# Changes to a minibinder against a SunI-like PH domain

The target was the sublancin immunity protein SunI-like PH domain-containing protein from Bacillaceae.

Target sequence: MEPKVIDDGQNIIIKWQFSKIVIPSEGIKEVLSDDTYGGNDPKALRIGFPYGSTDRVLLRTNEGNYLIYTSNPHTITKKLKKYVQ

Starting binder: NKLAYVIILLQMVNAMMKPLIKRYKEVKKKGEDKKHEKMIKKQIKMLANTRQELLREKKKLIAQQ

Folding the sequences together gives this model.
Amino acid sequence: MEPKVIDDGQNIIIKWQFSKIVIPSEGIKEVLSDDTYGGNDPKALRIGFPYGSTDRVLLRTNEGNYLIYTSNPHTITKKLKKYVQ
Amino acid sequence: NKLAYVIILLQMVNAMMKPLIKRYKEVKKKGEDKKHEKMIKKQIKMLANTRQELLREKKKLIAQQ
């Protein structure tokens, strides 16, 4: 089961395998897809399993970077891009 | 087979945690990147919670055999 990204307006909630990460939407700096970023940020917190050809989204925030493994990176990028400052 | 799936997931979580714990110790020792240190710790905590819940699921499934 891949990570689920929920936007409640004030927070971005990322759920995966009994775990939840809550990120203030005001803290979103960049949202980068797999085709613009090779997914090679060794410092990013990884959410999900990198199975097969699973694409990824790099989420840069005030508190740190997250790498989200998803088969639908464009949907996540499109959802969150409105918060990029 | 749900029990087999849970066992495979536990193996994957353990494989992810081992190098993270090693990296956490290295980053903490250097003390040069507090953001990176916090993010590794957060990821370890997330995986530890997942591991704990998978162990509970495994115990439940074994009891049902």
């Amino acid at each position: 089961m891949e990570p689920k990204v929920i936007d409640d307006g004030q927070n971005i909630i990322i759920k995966w395998q009994f775990s939840k990460i809550v990120i203030p939407s005001e803290g979103i700096k960049e949202v980068l897809s797999d085709d613009t970023y090779g997914g090679n940020d060794p410092k990013a917190l990884r959410i999900g399993f990198p199975y097969g050809s699973t694409d990824r989204v790099l989420l840069r925030t005030n508190e740190g970077n997250y790498l989200i493994y998803t088969s639908n990176p464009h949907t996540i990028t499109k959802k969150l891009k409105k918060y990029v400052q | 087979n749900k029990l087999a799936y849970v066992i495979i997931l536990l193996q994957m979580v353990n494989a992810m945690m081992k190098p993270l714990i090693k990296r956490y110790k290295e980053v903490k020792k250097k003390g040069e990147d507090k953001k990176h240190e916090k993010m590794i710790k957060k990821q370890i905590k997330m995986l530890a919670n997942t591991r704990q819940e998978l162990l509970r699921e495994k115990k439940k499934l074994i009891a049902q055999q």

Every structure and effect described here is a prediction, and none comes from a binding measurement.

## 1. H36E/K42F

With H36E/K42F, both in the binder's second helix, predicted binding was much weaker than for the starting design. H36 had rested against target K43, while K42 had lain on target I21 and L45 and hydrogen-bonded to Y66. The mutant could not be placed reliably on the target, and this pair alone did not reveal which change was responsible.

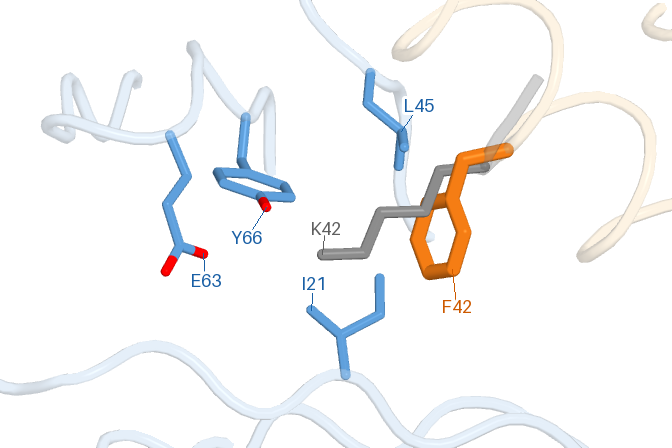
K42F, with the old side chain in gray, the new one in orange and target I21, L45, E63 and Y66 in blue. Dashes in these pictures mark polar contacts in a single prediction; only those that persist from model to model count as bonds in the text.

## 2. K35F

K35F, also in helix 2, reduced predicted binding. The lysine had donated a hydrogen bond to the backbone of target N62. Phenylalanine cannot do that, and its rigid ring may have fitted poorly, though the mutant's position was too uncertain to tell.

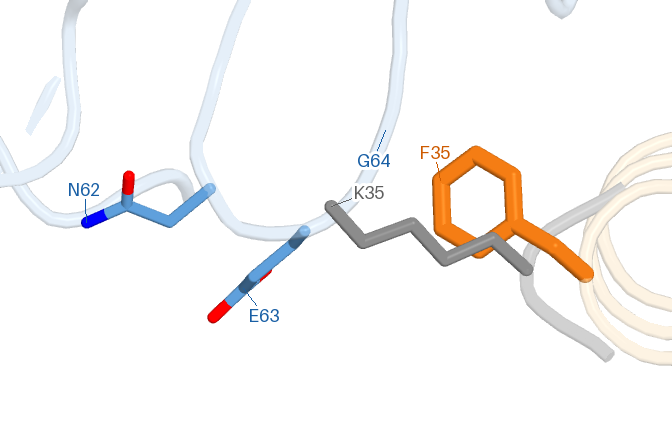
K35F beside target N62, E63 and G64.

## 3. H36Q/M46R

The H36Q/M46R mutant was far inferior by the score and had no dependable binding pose. Besides altering the contact with target K43, it replaced a methionine nestled among target W16, S19, I21 and L45. A charge in that largely hydrophobic patch would plausibly be costly, but M46R was not tested separately.

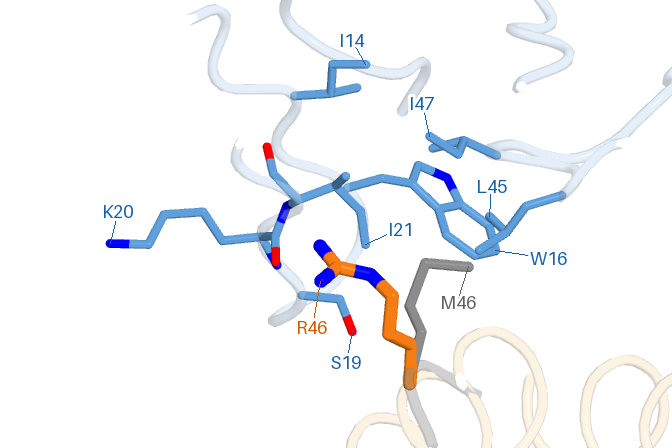
M46R laid onto the earlier design's pose, near target W16, S19, I21, L45 and I47.

## 4. K42F

K42F on its own greatly weakened predicted binding, so it could have accounted for mutant 1 without H36E. Lysine had done two jobs, laying its carbon chain on target I21 and L45 and hydrogen-bonding to Y66. A phenyl ring offers no hydrogen-bond donor and is much wider, which may explain why no clear pose emerged.

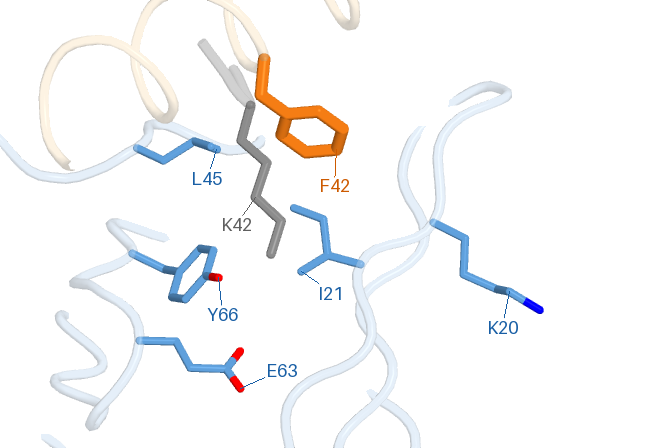
K42F among target I21, L45, E63 and Y66.

## 5. Q43R

Predicted binding fell sharply with Q43R in helix 2. The glutamine had packed against target L45 and R46 and hydrogen-bonded to the R46 backbone. The mutant's placement was uncertain, but putting one arginine beside another suggested charge repulsion.

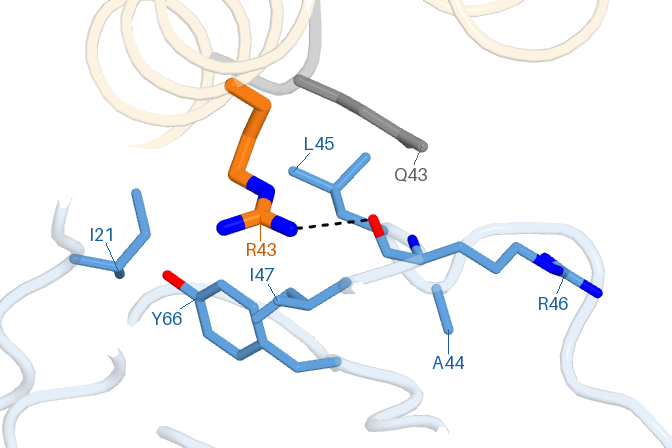
Q43R near target A44, L45, R46 and I47.

## 6. M12Q/D33E

M12Q/D33E was inferior by the score. In helix 1, M12 had touched target F49 and Y51, and in the binder's loop, D33 had formed a salt bridge with target K43. Glutamine made the first site more polar, and glutamate lengthened the acid at the second. With no trustworthy model of the complex, either could have been the cause.

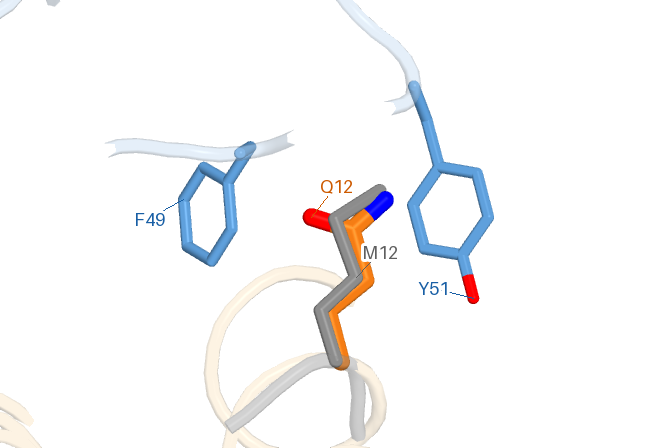
M12Q next to target F49 and Y51.

## 7. K35L

K35L made predicted binding much stronger. The hydrogen bond to the target N62 backbone gave way to leucine packing on target G64. Binder M46 also shifted from target W16 and S19 toward I47, and binder T50 added a backbone hydrogen bond to target S19.

Glycine leaves its backbone exposed, and leucine probably covered it more snugly than either lysine or the bulkier phenylalanine. This mutant became the best design so far.

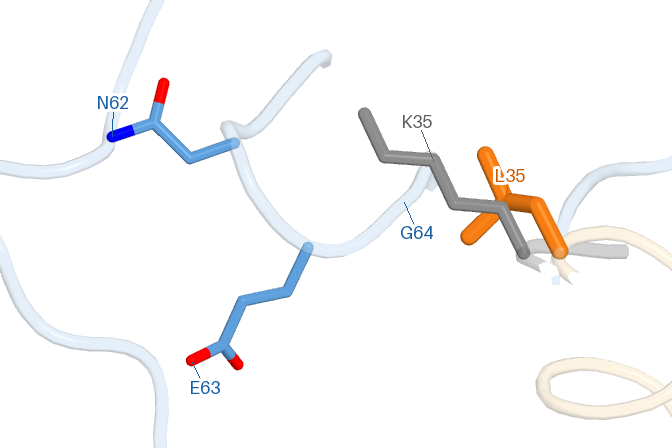
K35L beside target N62, E63 and G64.

## 8. M16R

Adding M16R in helix 1 reduced predicted binding relative to the K35L design. Methionine had contacted target W16 and F49. Arginine kept F49 and hydrogen-bonded to the target G48 backbone, but lost W16. Binder L47 also left target W16, and binder M46 left target I47. The new polar bond apparently did not repay the lost hydrophobic packing.

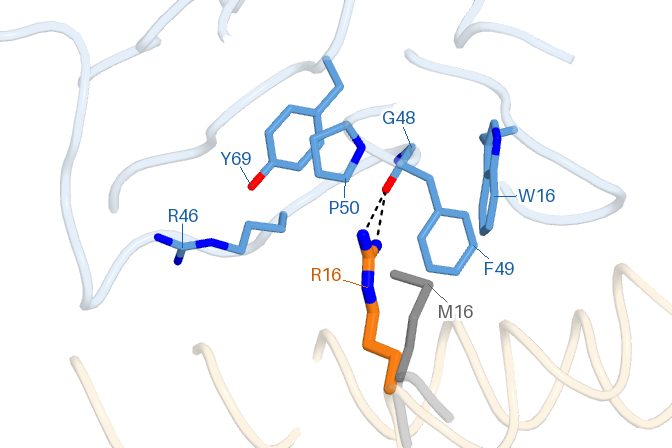
M16R among target W16, R46, G48, F49 and P50.

## 9. K38I/L54F

The helix 2 pair K38I/L54F left predicted binding far weaker. K38 had only grazed target E63, and isoleucine made no lasting contact. F54 kept the leucine's contact with target F18 and added Q17.

Helix 1 gained packing on target F49 and P50, but binder K42, M46 and N49 lost contacts with target I21, I47 and S19, respectively. The binder may have shifted at the expense of its central contacts, though neither change could be singled out.

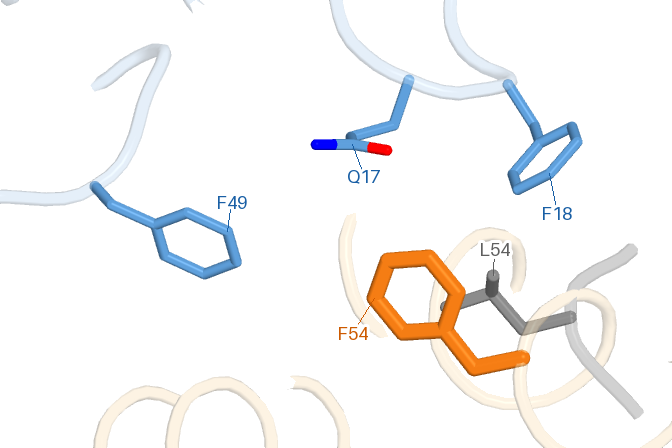
L54F near target Q17, F18 and F49.

## 10. H36Y

H36Y gave weaker predicted binding than the best design so far. Tyrosine leaned on target K43 just as histidine had. The differences lay further along the helix, where M46 lost target I47 and T50 lost its backbone hydrogen bond to target S19. The local contact did not explain the decline.

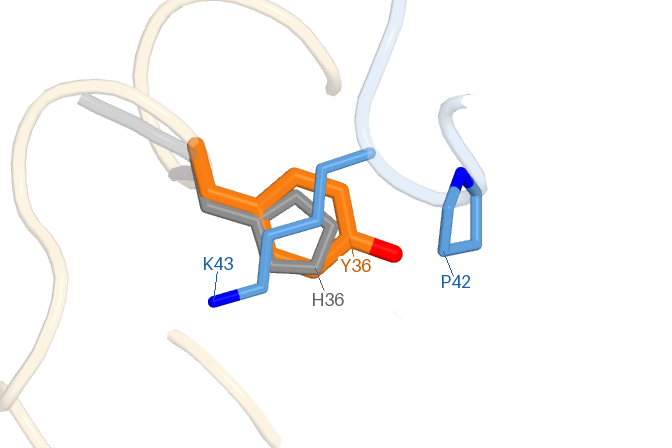
H36Y beside target P42 and K43.

## 11. T50N

Predicted binding improved with T50N in helix 2. Threonine had already hydrogen-bonded to target S19 and the Q17 backbone. Asparagine bonded to Q17, S19 and the backbones of F18 and S19, while still packing on Q17. Its amide both donates and accepts hydrogen bonds and reaches further than a threonine hydroxyl, which probably suited this loop and strand edge.

In helix 1, L9 and V13 picked up target F49, and Y5 bonded to the target M1 backbone. The best design so far now carried K35L/T50N.

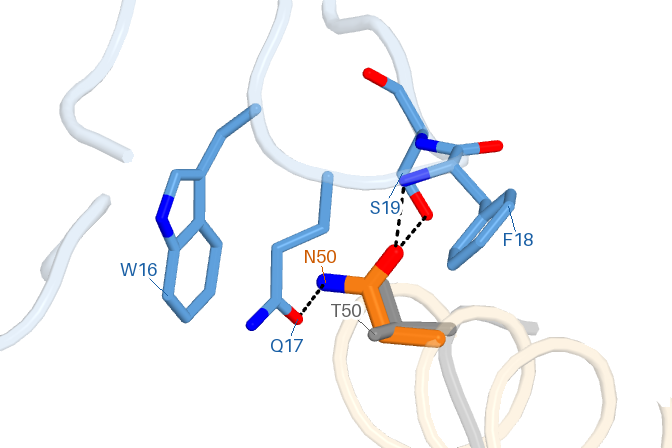
T50N against target W16, Q17, F18 and S19.

## 12. M12I/N50T

M12I/N50T was far inferior to that design by the score. Isoleucine retained target F49 but no longer reached Y51, and the restored threonine gave up the bonds to the target F18 and S19 backbones. Binder Y5 and V13 also lost their contacts with target M1 and F49. Undoing T50N probably explained part of the drop, and the shorter, branched residue at 12 may have added to it.

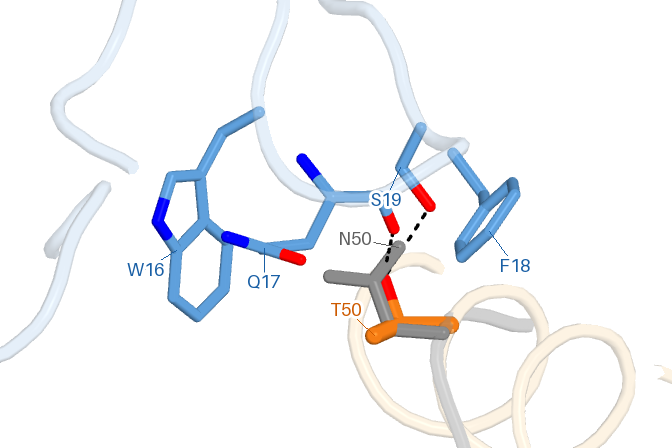
N50T against target W16, Q17, F18 and S19.

## 13. H36Y

When H36Y was tried on the K35L/T50N design, predicted binding was essentially unchanged. Tyrosine again packed on target K43, this time with no losses elsewhere. The effect of this change thus seemed to depend on the rest of the interface, perhaps because N50 held the helix more firmly. Histidine was retained.

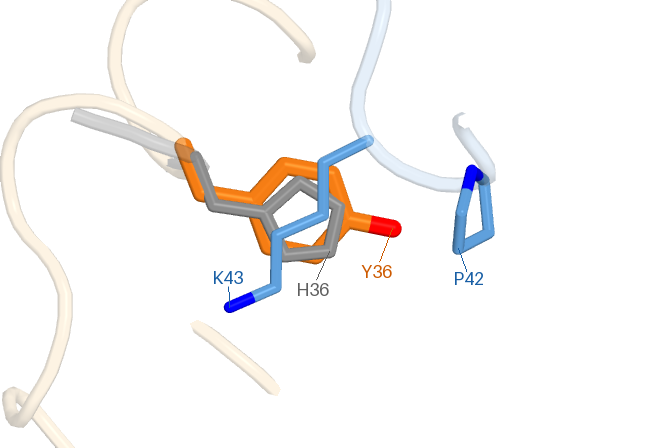
H36Y next to target P42 and K43.

## 14. H36S/K42Y

Combining H36S with K42Y greatly reduced predicted binding, and no convincing pose remained. H36 had touched target K43, while K42 had contacted target L45 and hydrogen-bonded to Y66. Given mutant 4, a ring at binder position 42 was the likelier problem, even with a hydroxyl attached, but the small serine could also have contributed.

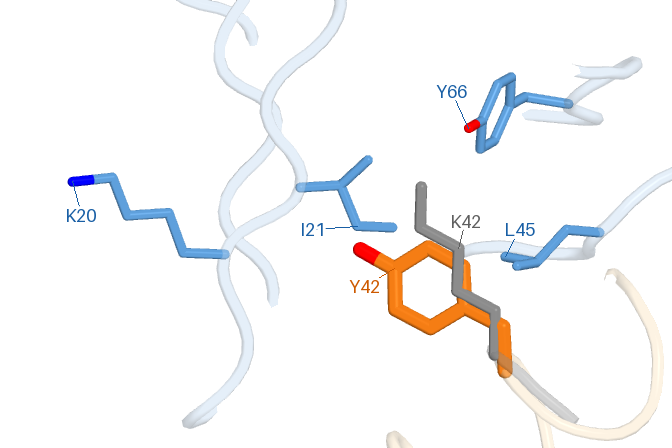
K42Y among target K20, I21, L45 and Y66.

## 15. V13T/Q43E

The V13T/Q43E mutant was superior by the score. In helix 1, valine had packed on target F49, whereas threonine only brushed F49 and Q17. Glutamate preserved the glutamine's packing on target L45 and R46 and its bond to the R46 backbone, and added a salt bridge to R46. Binder M16 gained target R46 and P50, binder M46 gained target L45, and binder Y5 lost its bond to target M1.

The salt bridge was an appealing explanation, consistent with Q43R, but neither change was tested alone. Both joined K35L/T50N in the best design so far.

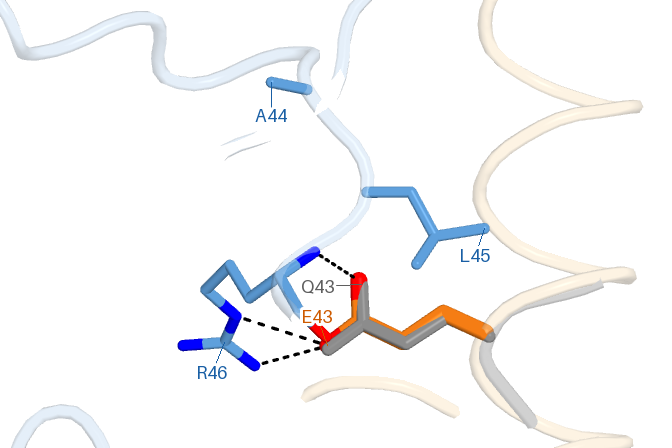
Q43E beside target A44, L45 and R46.

## 16. E43D

E43D made predicted binding much weaker. Aspartate still touched target L45 but lost the packing, the backbone hydrogen bond and the salt bridge with target R46. It has the same charge as glutamate and is one methylene shorter, so reach appeared to be essential here.

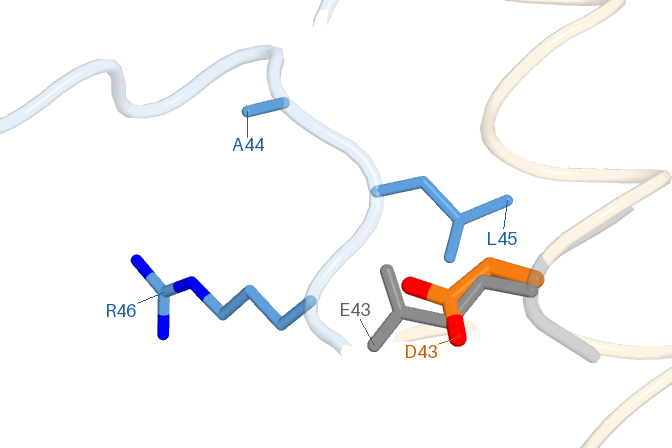
E43D beside target A44, L45 and R46.

## 17. E53R

Predicted binding stayed about the same with E53R in helix 2. Both residues packed against target F18, presumably through the carbon portions of their side chains, which would explain why reversing the charge mattered so little. The change was not kept.

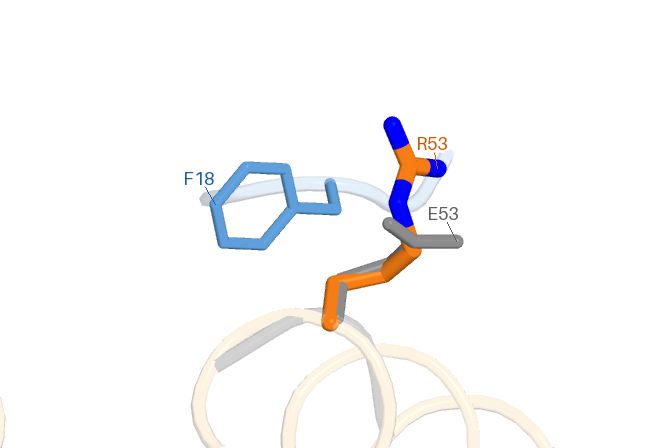
E53R next to target F18.

## 18. R23I

R23I in helix 1 made no appreciable difference to predicted binding. The arginine had sat near target R46, a potentially repulsive pairing, and isoleucine made no consistent target contact. Removing the like charge brought no evident benefit, so R23 stayed.

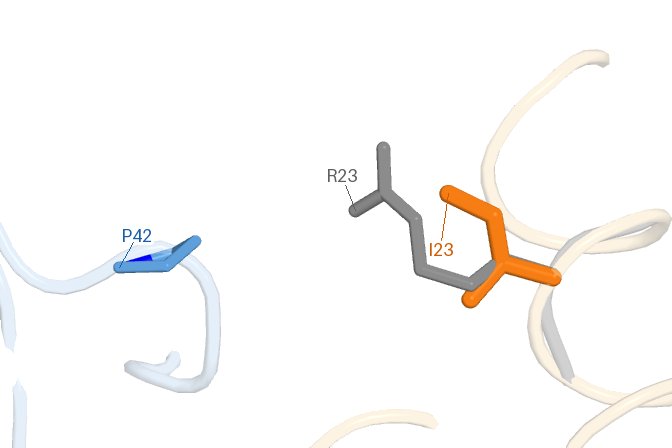
R23I near target P42.

## 19. R23W

With R23W, predicted binding was again about level. Tryptophan also removed the positive charge near target R46, but only skimmed target P42 and K43. Three very different side chains had fared alike, suggesting that this position lay at the margin of the interface. Arginine was kept.

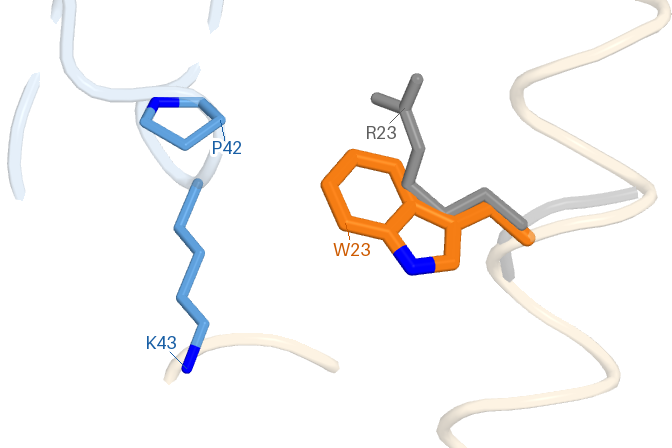
R23W near target P42 and K43.

## The best design and what the target favors

The best design overall was mutant 15, carrying V13T/K35L/Q43E/T50N. Its predicted binding was much stronger than that of the starting design, and its interface was modelled with confidence.

Final binder: NKLAYVIILLQMTNAMMKPLIKRYKEVKKKGEDKLHEKMIKKEIKMLANNRQELLREKKKLIAQQ

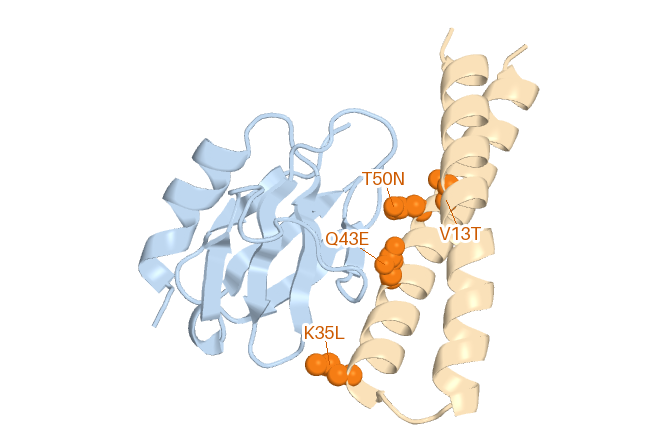
The final complex, with the target in pale blue, the binder in pale orange and the side chains that differ from the start as orange spheres.

The predictions favored a second helix that combined hydrophobic packing with well-placed polar groups. Binder position 35 did best with leucine over target G64. Position 42 favored lysine, spanning target I21 and L45 and bonding to Y66. Position 43 suited glutamate, long enough to reach target R46, and position 50 suited asparagine, bonding along target Q17 to S19.

Around these, binder M39 covered target L45 and G64 to Y66, while binder M46 and L47 met the hydrophobic patch around target W16. Binder L9, M12 and M16 in helix 1 gathered on target F49, and binder D33 paired with target K43. Of these, only M16 was changed alone, so the case for the others rested mainly on their modelled contacts.

The predictions argued against aromatic rings at binder positions 35 and 42, arginine at 16 or 43, and the shorter acid at 43. Arginine at 46 and replacements at 12 were also suspect, though seen only alongside other changes. Binder positions 23 and 53 tolerated the substitutions tried, and tyrosine at 36 was neutral at best. Across the interface, predicted binding favored side chains with the right length and shape as well as the right charge or hydrophobicity.